The target was a flavodoxin-like domain-containing protein from Bacillota, possibly one domain of a longer chain. The site, approached by a 92-residue minibinder, spanned a loop, the following helix and a neighboring helical region.

Target sequence: MIGIVYSSKTGNTQSLANSLNFMESKYCVSVEDAKDLEPVDLLCIGFWCDKGDCDDQMKQYLSTLRNQNVFLFGTAGFGKSKEYFEMILKNVQSHLDASNCVKGTWMCQGKMPLAIRAKFESNPEMLKNFDEALKHPNDKDVNSLIKSVNEVL

Starting binder: SARERNVERYRRLREERGLSGFLAFLVLTLLYIRARRLRELRRAGPGLPPIEVAGITVDDEDADDPEFEAIHDAFEAGRFDEALRLLSEYLA

The two are predicted to dock like this:
């Protein structure tokens, strides 16, 4: 049995969490509602990239966990390189007490607000990355996430 | 110096790992954020171990880079053209 706790700003991470919820989950709740939750074998924790890390509320929640098997998943608007995602995931993991066990990690791009596209128009590479991110999360991302979670169960 | 290390890190990310200029820059921003966190935690207790990405190990001394701080501040404020202009000067 898995539990799902997520933080989401514009819905990217929430949509991933909702897709995971079709697995045998005990709960799927936003981090602000994550209180007195039932024990689970694997806690799947969803974040969005906030300045190279997770948001402050998620940092606080992660710091409370003890002796828990965790799967971390997240979204970022910029970049999709293995190196970029790996660094974000390491920053997020640093908030977990050593008693916890990170069984796996996963990330994909997430849509950025259309209103900020104009800020990228002077740089073709940033604009290309913005437009690529508009396609995410998608069904291939969801299938990849579910596969990655199943591999650590 | 922190700048000299970052210029070499950028070159390796571009040339050895094949990252685009923008993606290499994004990695540098994360190394900087991590360095600041290492410095903060070292003051408060045992700290975190160094982080390694693509053969790059970051240390809390990497946080002492006021030129990169200016780039990072512009980027976080959404002043992307200014951030990239400053980055170009930084890498020169």
């Amino acid at each position: 049995m898995i539990g799902i706790v997520y933080s989401s700003k514009t819905g990217n991470t929430q949509s991933l969490a909702n897709s995971l919820n079709f697995m045998e989950s005990k709960y799927c709740v936003s981090v602000e509602d994550a209180k007195d939750l039932e024990p689970v074998d694997l806690l799947c924790i969803g974040f969005w990239c906030d300045k190279g890390d997770c948001d402050d509320q998620m940092k606080q929640y992660l710091s409370t966990l003890r002796n828990q098997n965790v799967f971390l998943f997240g979204t970022a608007g910029f970049g999709k390189s293995k190196e970029y995602f790996e660094m974000i995931l390491k920053n997020v993991q640093s908030h977990l007490d050593a008693s916890n066990c990170v069984k796996g990690t996963w990330m994909c791009q997430g849509k950025m607000p259309l209103a900020i596209r104009a800020k990228f128009e002077s740089n073709p590479e940033m604009l290309k990355n913005f437009d690529e991110a508009l396609k995410h999360p998608n069904d291939k991302d969801v299938n990849s996430l579910i596969k990655s979670v199943n591999e650590v169960l | 110096s922190a700048r000299e290390r970052n210029v070499e890190r950028y070159r390796r990310l571009r040339e050895e790992r094949g990252l685009s200029g923008f993606l290499a820059f994004l990695v540098l921003t994360l190394l900087y954020i991590r360095a600041r966190r290492l410095r903060e935690l070292r003051r408060a207790g045992p700290g975190l171990p160094p982080i390694e990405v693509a053969g790059i190990t970051v240390d809390d001394e990497d946080a002492d880079d006021p030129e990169f701080e200016a780039i990072h501040d512009a980027f976080e404020a959404g002043r992307f053209d200014e951030a990239l202009r400053l980055l170009s000067e930084y890498l020169a």

All structures and binding effects here were computed, not measured.

## Design 1: L19N

Binder loop residue L19, which rested against target E83, became asparagine. The modeled complex suggested much looser binding than at the start. No reliable pose emerged, so contacts could not explain the loss.

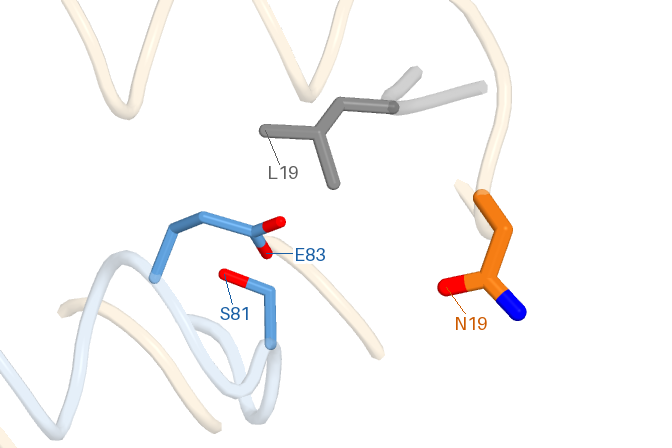
L19N laid onto the earlier pose near S81 and E83, with the old side chain gray, the new orange and target residues blue. Here and below, any dashes link polar atoms that lie close in one sampled model; a bond that most other predictions lack is treated as absent in the text.

## Design 2: G78K

Binder loop residue G78, which grazed target K119, became lysine. Honestly, the prediction looked like a step backward. The pose was uncertain, but repulsion from K119 or lost loop flexibility could have been responsible.

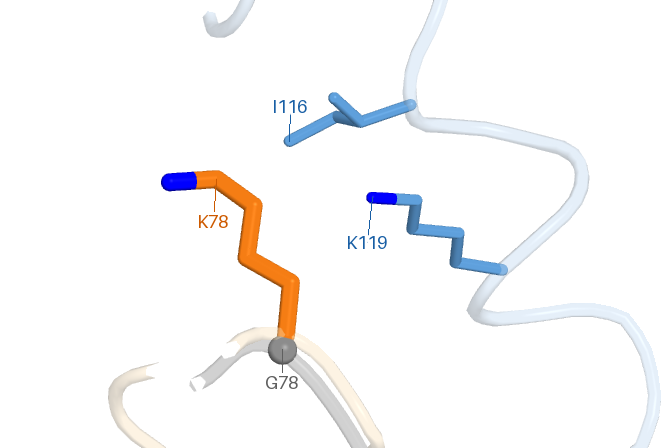
G78K beside target I116 and K119.

## Design 3: I51V

I51V shortened a binder strand 1 residue that leaned on target M87 and K90. Checked in silico, it looked like a wash. Valine kept no steady contact, suggesting that this packing contributed little.

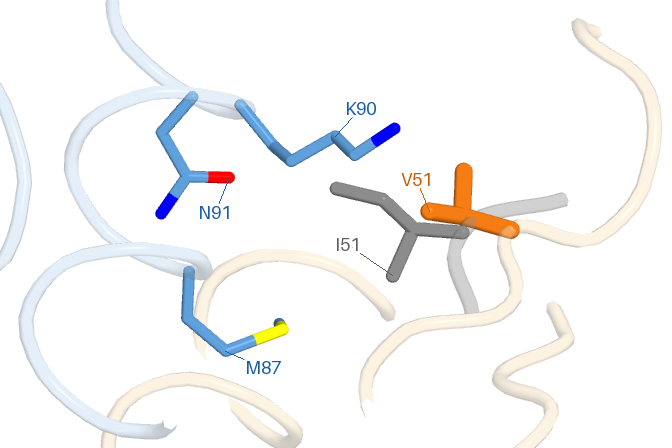
I51V beside target M87, K90 and N91.

## Design 4: R37L

R37, on binder helix 2, hydrogen-bonded to target H95 and was swapped for leucine. The predicted effect on binding was strongly detrimental. No dependable pose remained, perhaps because leucine could not replace that polar anchor.

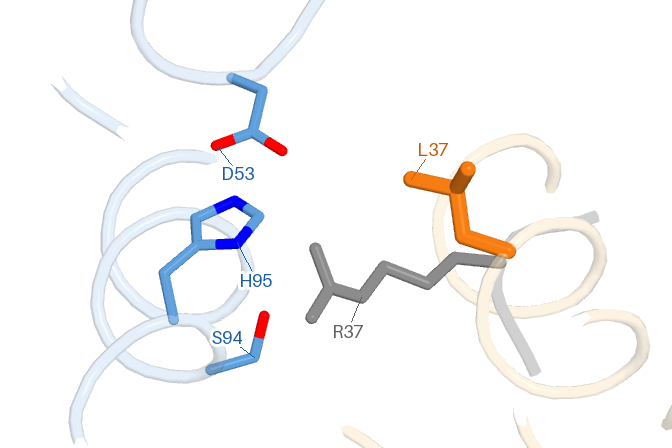
R37L laid onto the earlier pose near target D53, S94 and H95.

## Design 5: L19W

L19W put tryptophan in place of the binder leucine touching target E83. Predicted affinity fell sharply, and the pose was unresolved. With asparagine also disfavored, the position seemed to need a nonpolar side chain of moderate size.

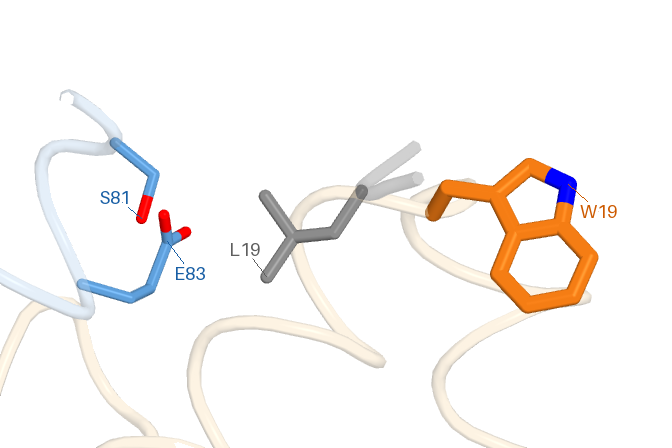
L19W laid onto the earlier pose near target S81 and E83.

## Design 6: R34Q

R34, on binder helix 2, brushed target K90, N91 and S94 and became glutamine. The modeled grip stayed about as it was. Q34 only skimmed N91, so one loosely engaged polar residue had apparently replaced another.

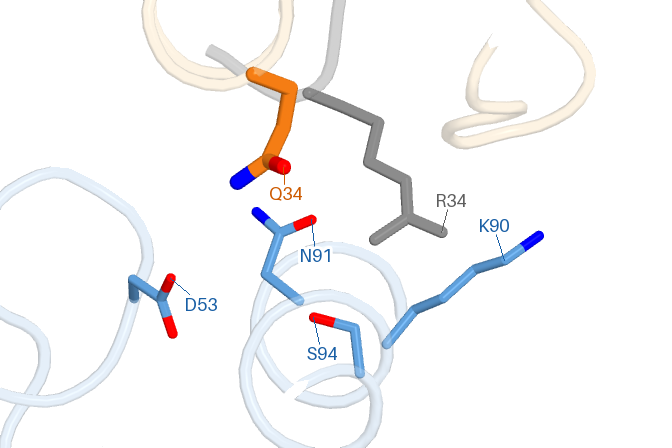
R34Q beside target D53, K90, N91 and S94.

## Design 7: L30A

L30A trimmed a binder helix 2 residue nestled against target G52, Y84, M87 and I88. The modeled complex suggested much tighter binding, and this became the current lead.

A30 kept Y84 and M87, and its backbone hydrogen-bonded to target N91. Binder R34 and A54 gained packing on target N91 and E83 respectively, while binder I51 and V53 lost contacts. Leucine had probably been too bulky to let the helix settle.

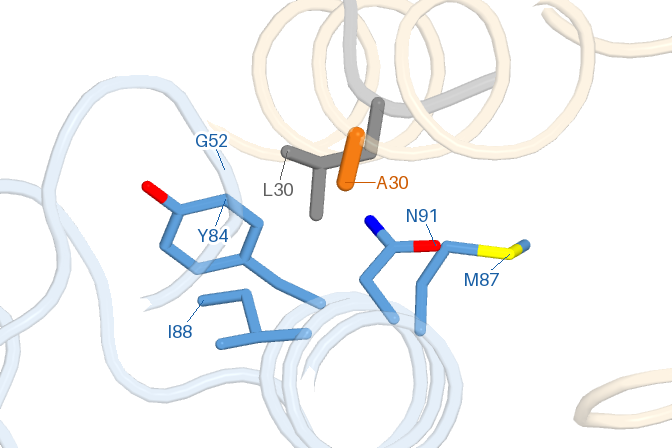
L30A beside target G52, Y84, M87, I88 and N91.

## Design 8: L23E

L23, early in binder helix 2, lay against target G79 and became glutamate. The predicted result looked like an improvement, so L23E joined L30A in the current lead.

E23 hydrogen-bonded to the backbone of target K80 and S81 and to the S81 side chain. A carboxylate can accept bonds from a loop's exposed amides, so it plausibly suited this spot better than leucine.

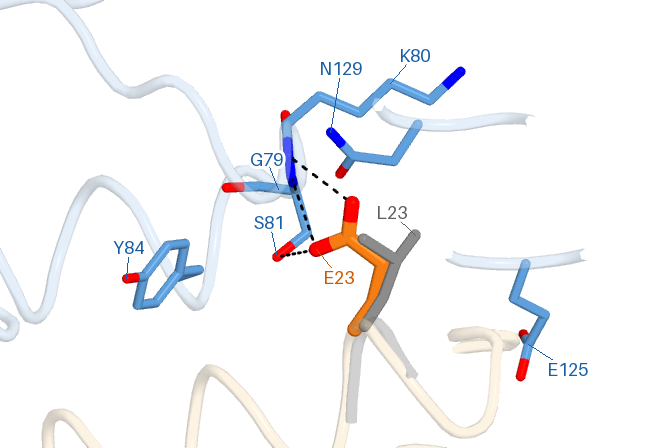
L23E beside target G79, K80, S81, Y84, E125 and N129.

## Design 9: E23D

E23D shortened the binder glutamate bonded to target K80 and S81. Computationally, it was about even with the current lead, which kept glutamate. D23 merely grazed G79 and K80, hinting that charge mattered more than those particular bonds.

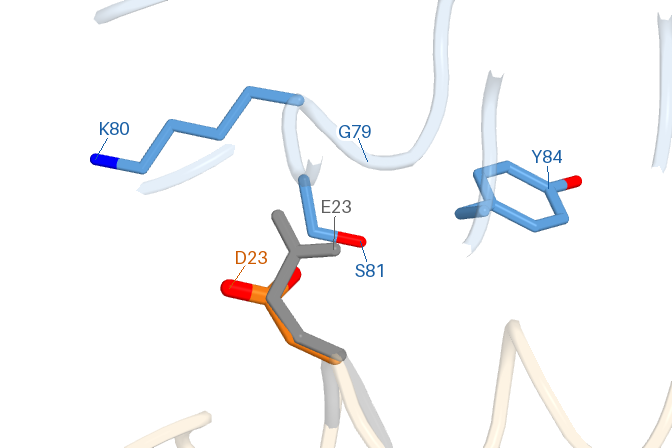
E23D beside target G79, K80, S81 and Y84.

## Design 10: D81T

D81, on binder helix 4, hydrogen-bonded to target S122 and became threonine. The computed effect on binding was neutral. T81 bonded to target E121 instead, apparently an even trade.

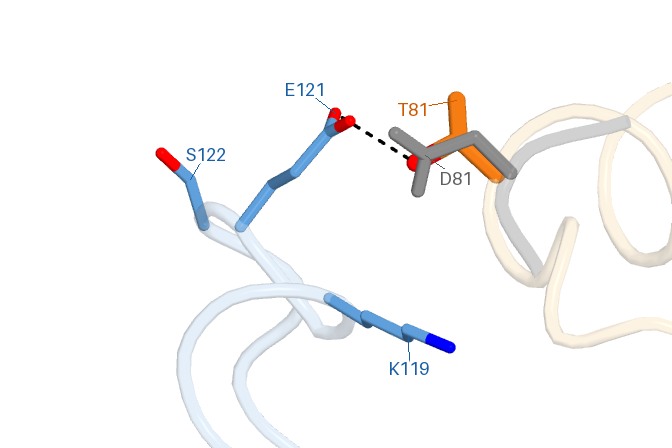
D81T beside target K119, E121 and S122.

## Design 11: R17M

R17M replaced the binder helix 1 arginine that formed a salt bridge with target E83. Predicted affinity fell relative to the current lead. The pose shifted, M17 settled on target M87, and binder G21 and F22 lost their backbone bonds to target E125. The salt bridge had probably helped orient the binder.

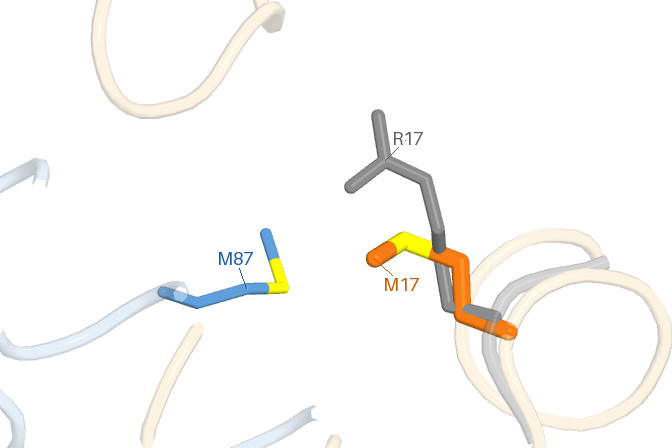
R17M beside target M87, with the old binder laid onto the new pose.

## Design 12: E23N

Binder E23, bonded to target K80 and S81, became asparagine. The modeled grip loosened. N23 made only glancing contact with G79, K80 and E125. Since similarly sized aspartate had been tolerated, the missing negative charge, perhaps attracted to target K80, was the likeliest cause.

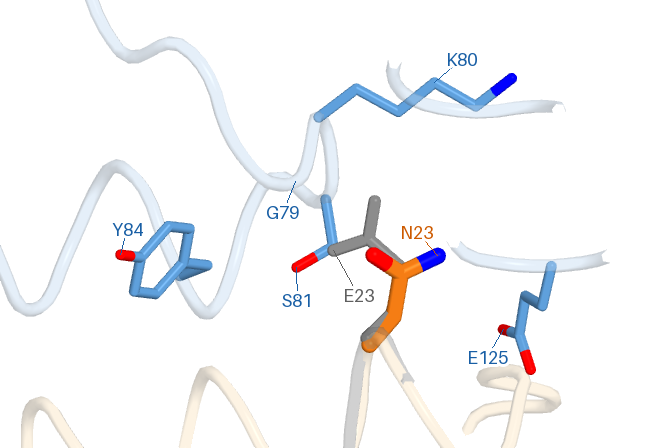
E23N beside target G79, K80, S81, Y84 and E125.

## Design 13: I33D

I33, on binder helix 2, lightly touched target K51, D53 and N91 and became aspartate. The model suggested looser binding than the current lead's. Contacts stayed faint and explained little, though aspartate could have weakened the helix or been repelled by target D53.

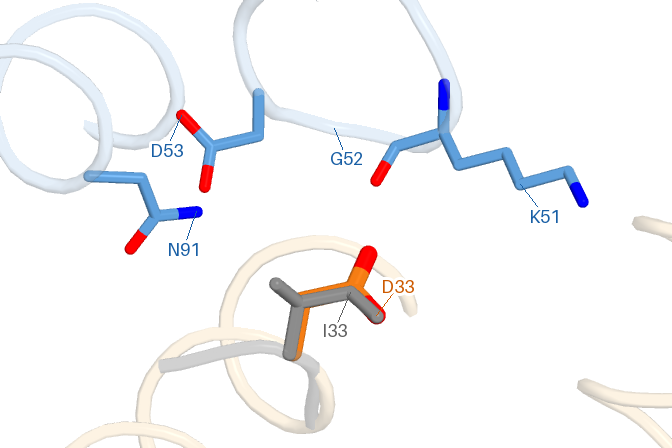
I33D beside target K51, G52, D53 and N91.

## Design 14: R34L

By now, binder R34 packed against target M87 and N91 and hydrogen-bonded to S94 and the K90 backbone. It was swapped for leucine. The prediction looked like an improvement, and R34L was added to the current lead.

L34 lay against K90 and N91, with a backbone bond to N91. Binder L13, I51 and A54 gained contacts with target E83, K90 and E86 respectively. Removing a long, charged side chain beside K90 may have eased the fit.

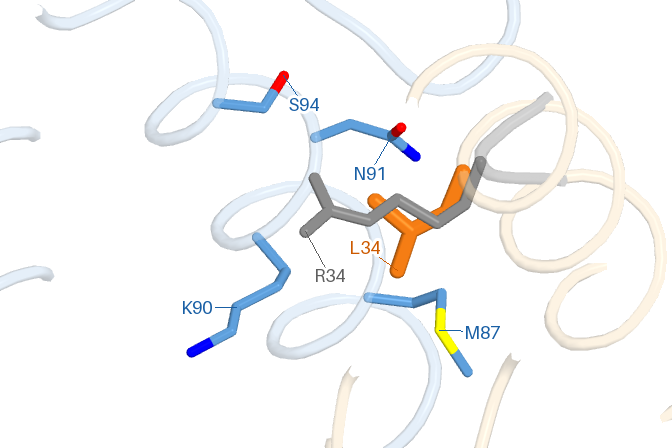
R34L beside target M87, K90, N91 and S94.

## Design 15: F22S

F22, on binder helix 2, packed against target F78, E125, M126 and N129, with a backbone bond to E125. It became serine. In silico, that was a wash. S22 kept the backbone bond and added side-chain bonds to N123 and E125, which may have offset the lost ring.

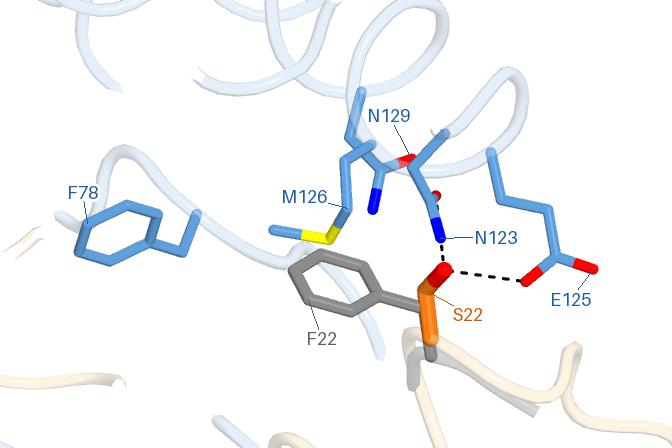
F22S beside target F78, N123, E125, M126 and N129.

## Design 16: L34G

L34G removed the binder side chain resting on target K90 and N91. The predicted effect was neutral, although G34 hardly reached M87 and N91. The earlier gain therefore probably came more from shedding a long polar side chain, which glutamine also had, than from leucine's packing.

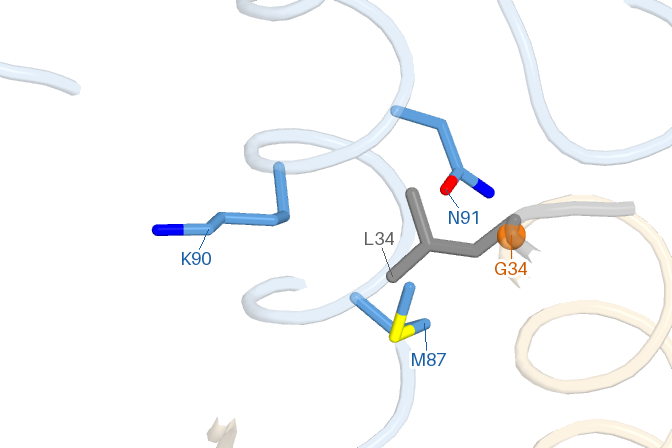
L34G beside target M87, K90 and N91.

## Design 17: F80W

F80W enlarged the binder helix 4 ring lying against target F78, K119, F120 and M126. Predicted affinity stayed level. Tryptophan touched the same residues, so the patch seemed to accept either ring.

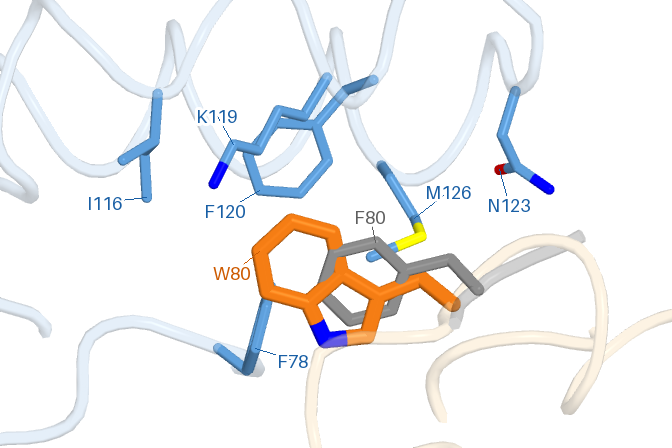
F80W beside target F78, I116, K119, F120, N123 and M126.

## What the predictions favored

The best overall was design 14, carrying L23E, L30A and R34L. It had a confidently modeled interface and was predicted to bind far better than the start.

Final binder: SARERNVERYRRLREERGLSGFEAFLVLTALYILARRLRELRRAGPGLPPIEVAGITVDDEDADDPEFEAIHDAFEAGRFDEALRLLSEYLA

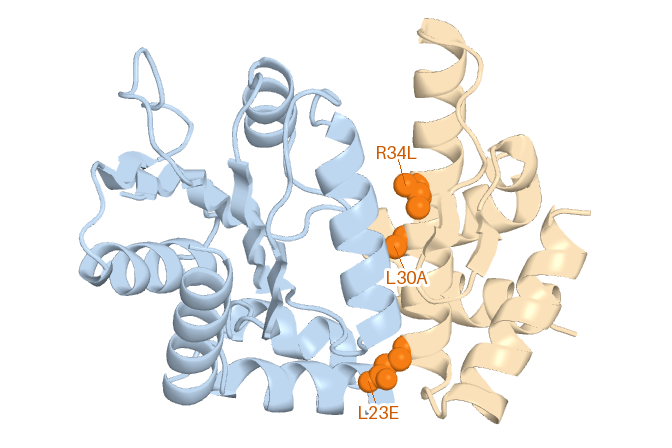
The final complex, with the target pale blue, the binder pale orange and changed side chains as orange spheres.

Binder helix 2 carried the core of the interface, with L26, V27, A30 and L31 covering the target surface around F78, Y84 and M87. The predictions favored small alanine at 30, and leucine or glycine at 34. At 23 they favored an acid, although E23 showed no steady contacts in the final model.

Around that core, they favored keeping binder R17 and L19 beside target E83, and R37 reaching target S94 and H95. Either aromatic tested at binder position 80 suited the patch around target F120, and binder positions 22, 51 and 81 tolerated the swaps tried.

The binder features to avoid, by these predictions, were leucine's bulk at 30, a long polar side chain at 34, asparagine at 23, asparagine or tryptophan at 19, aspartate at 33, lysine at 78, and nonpolar replacements for R17 or R37.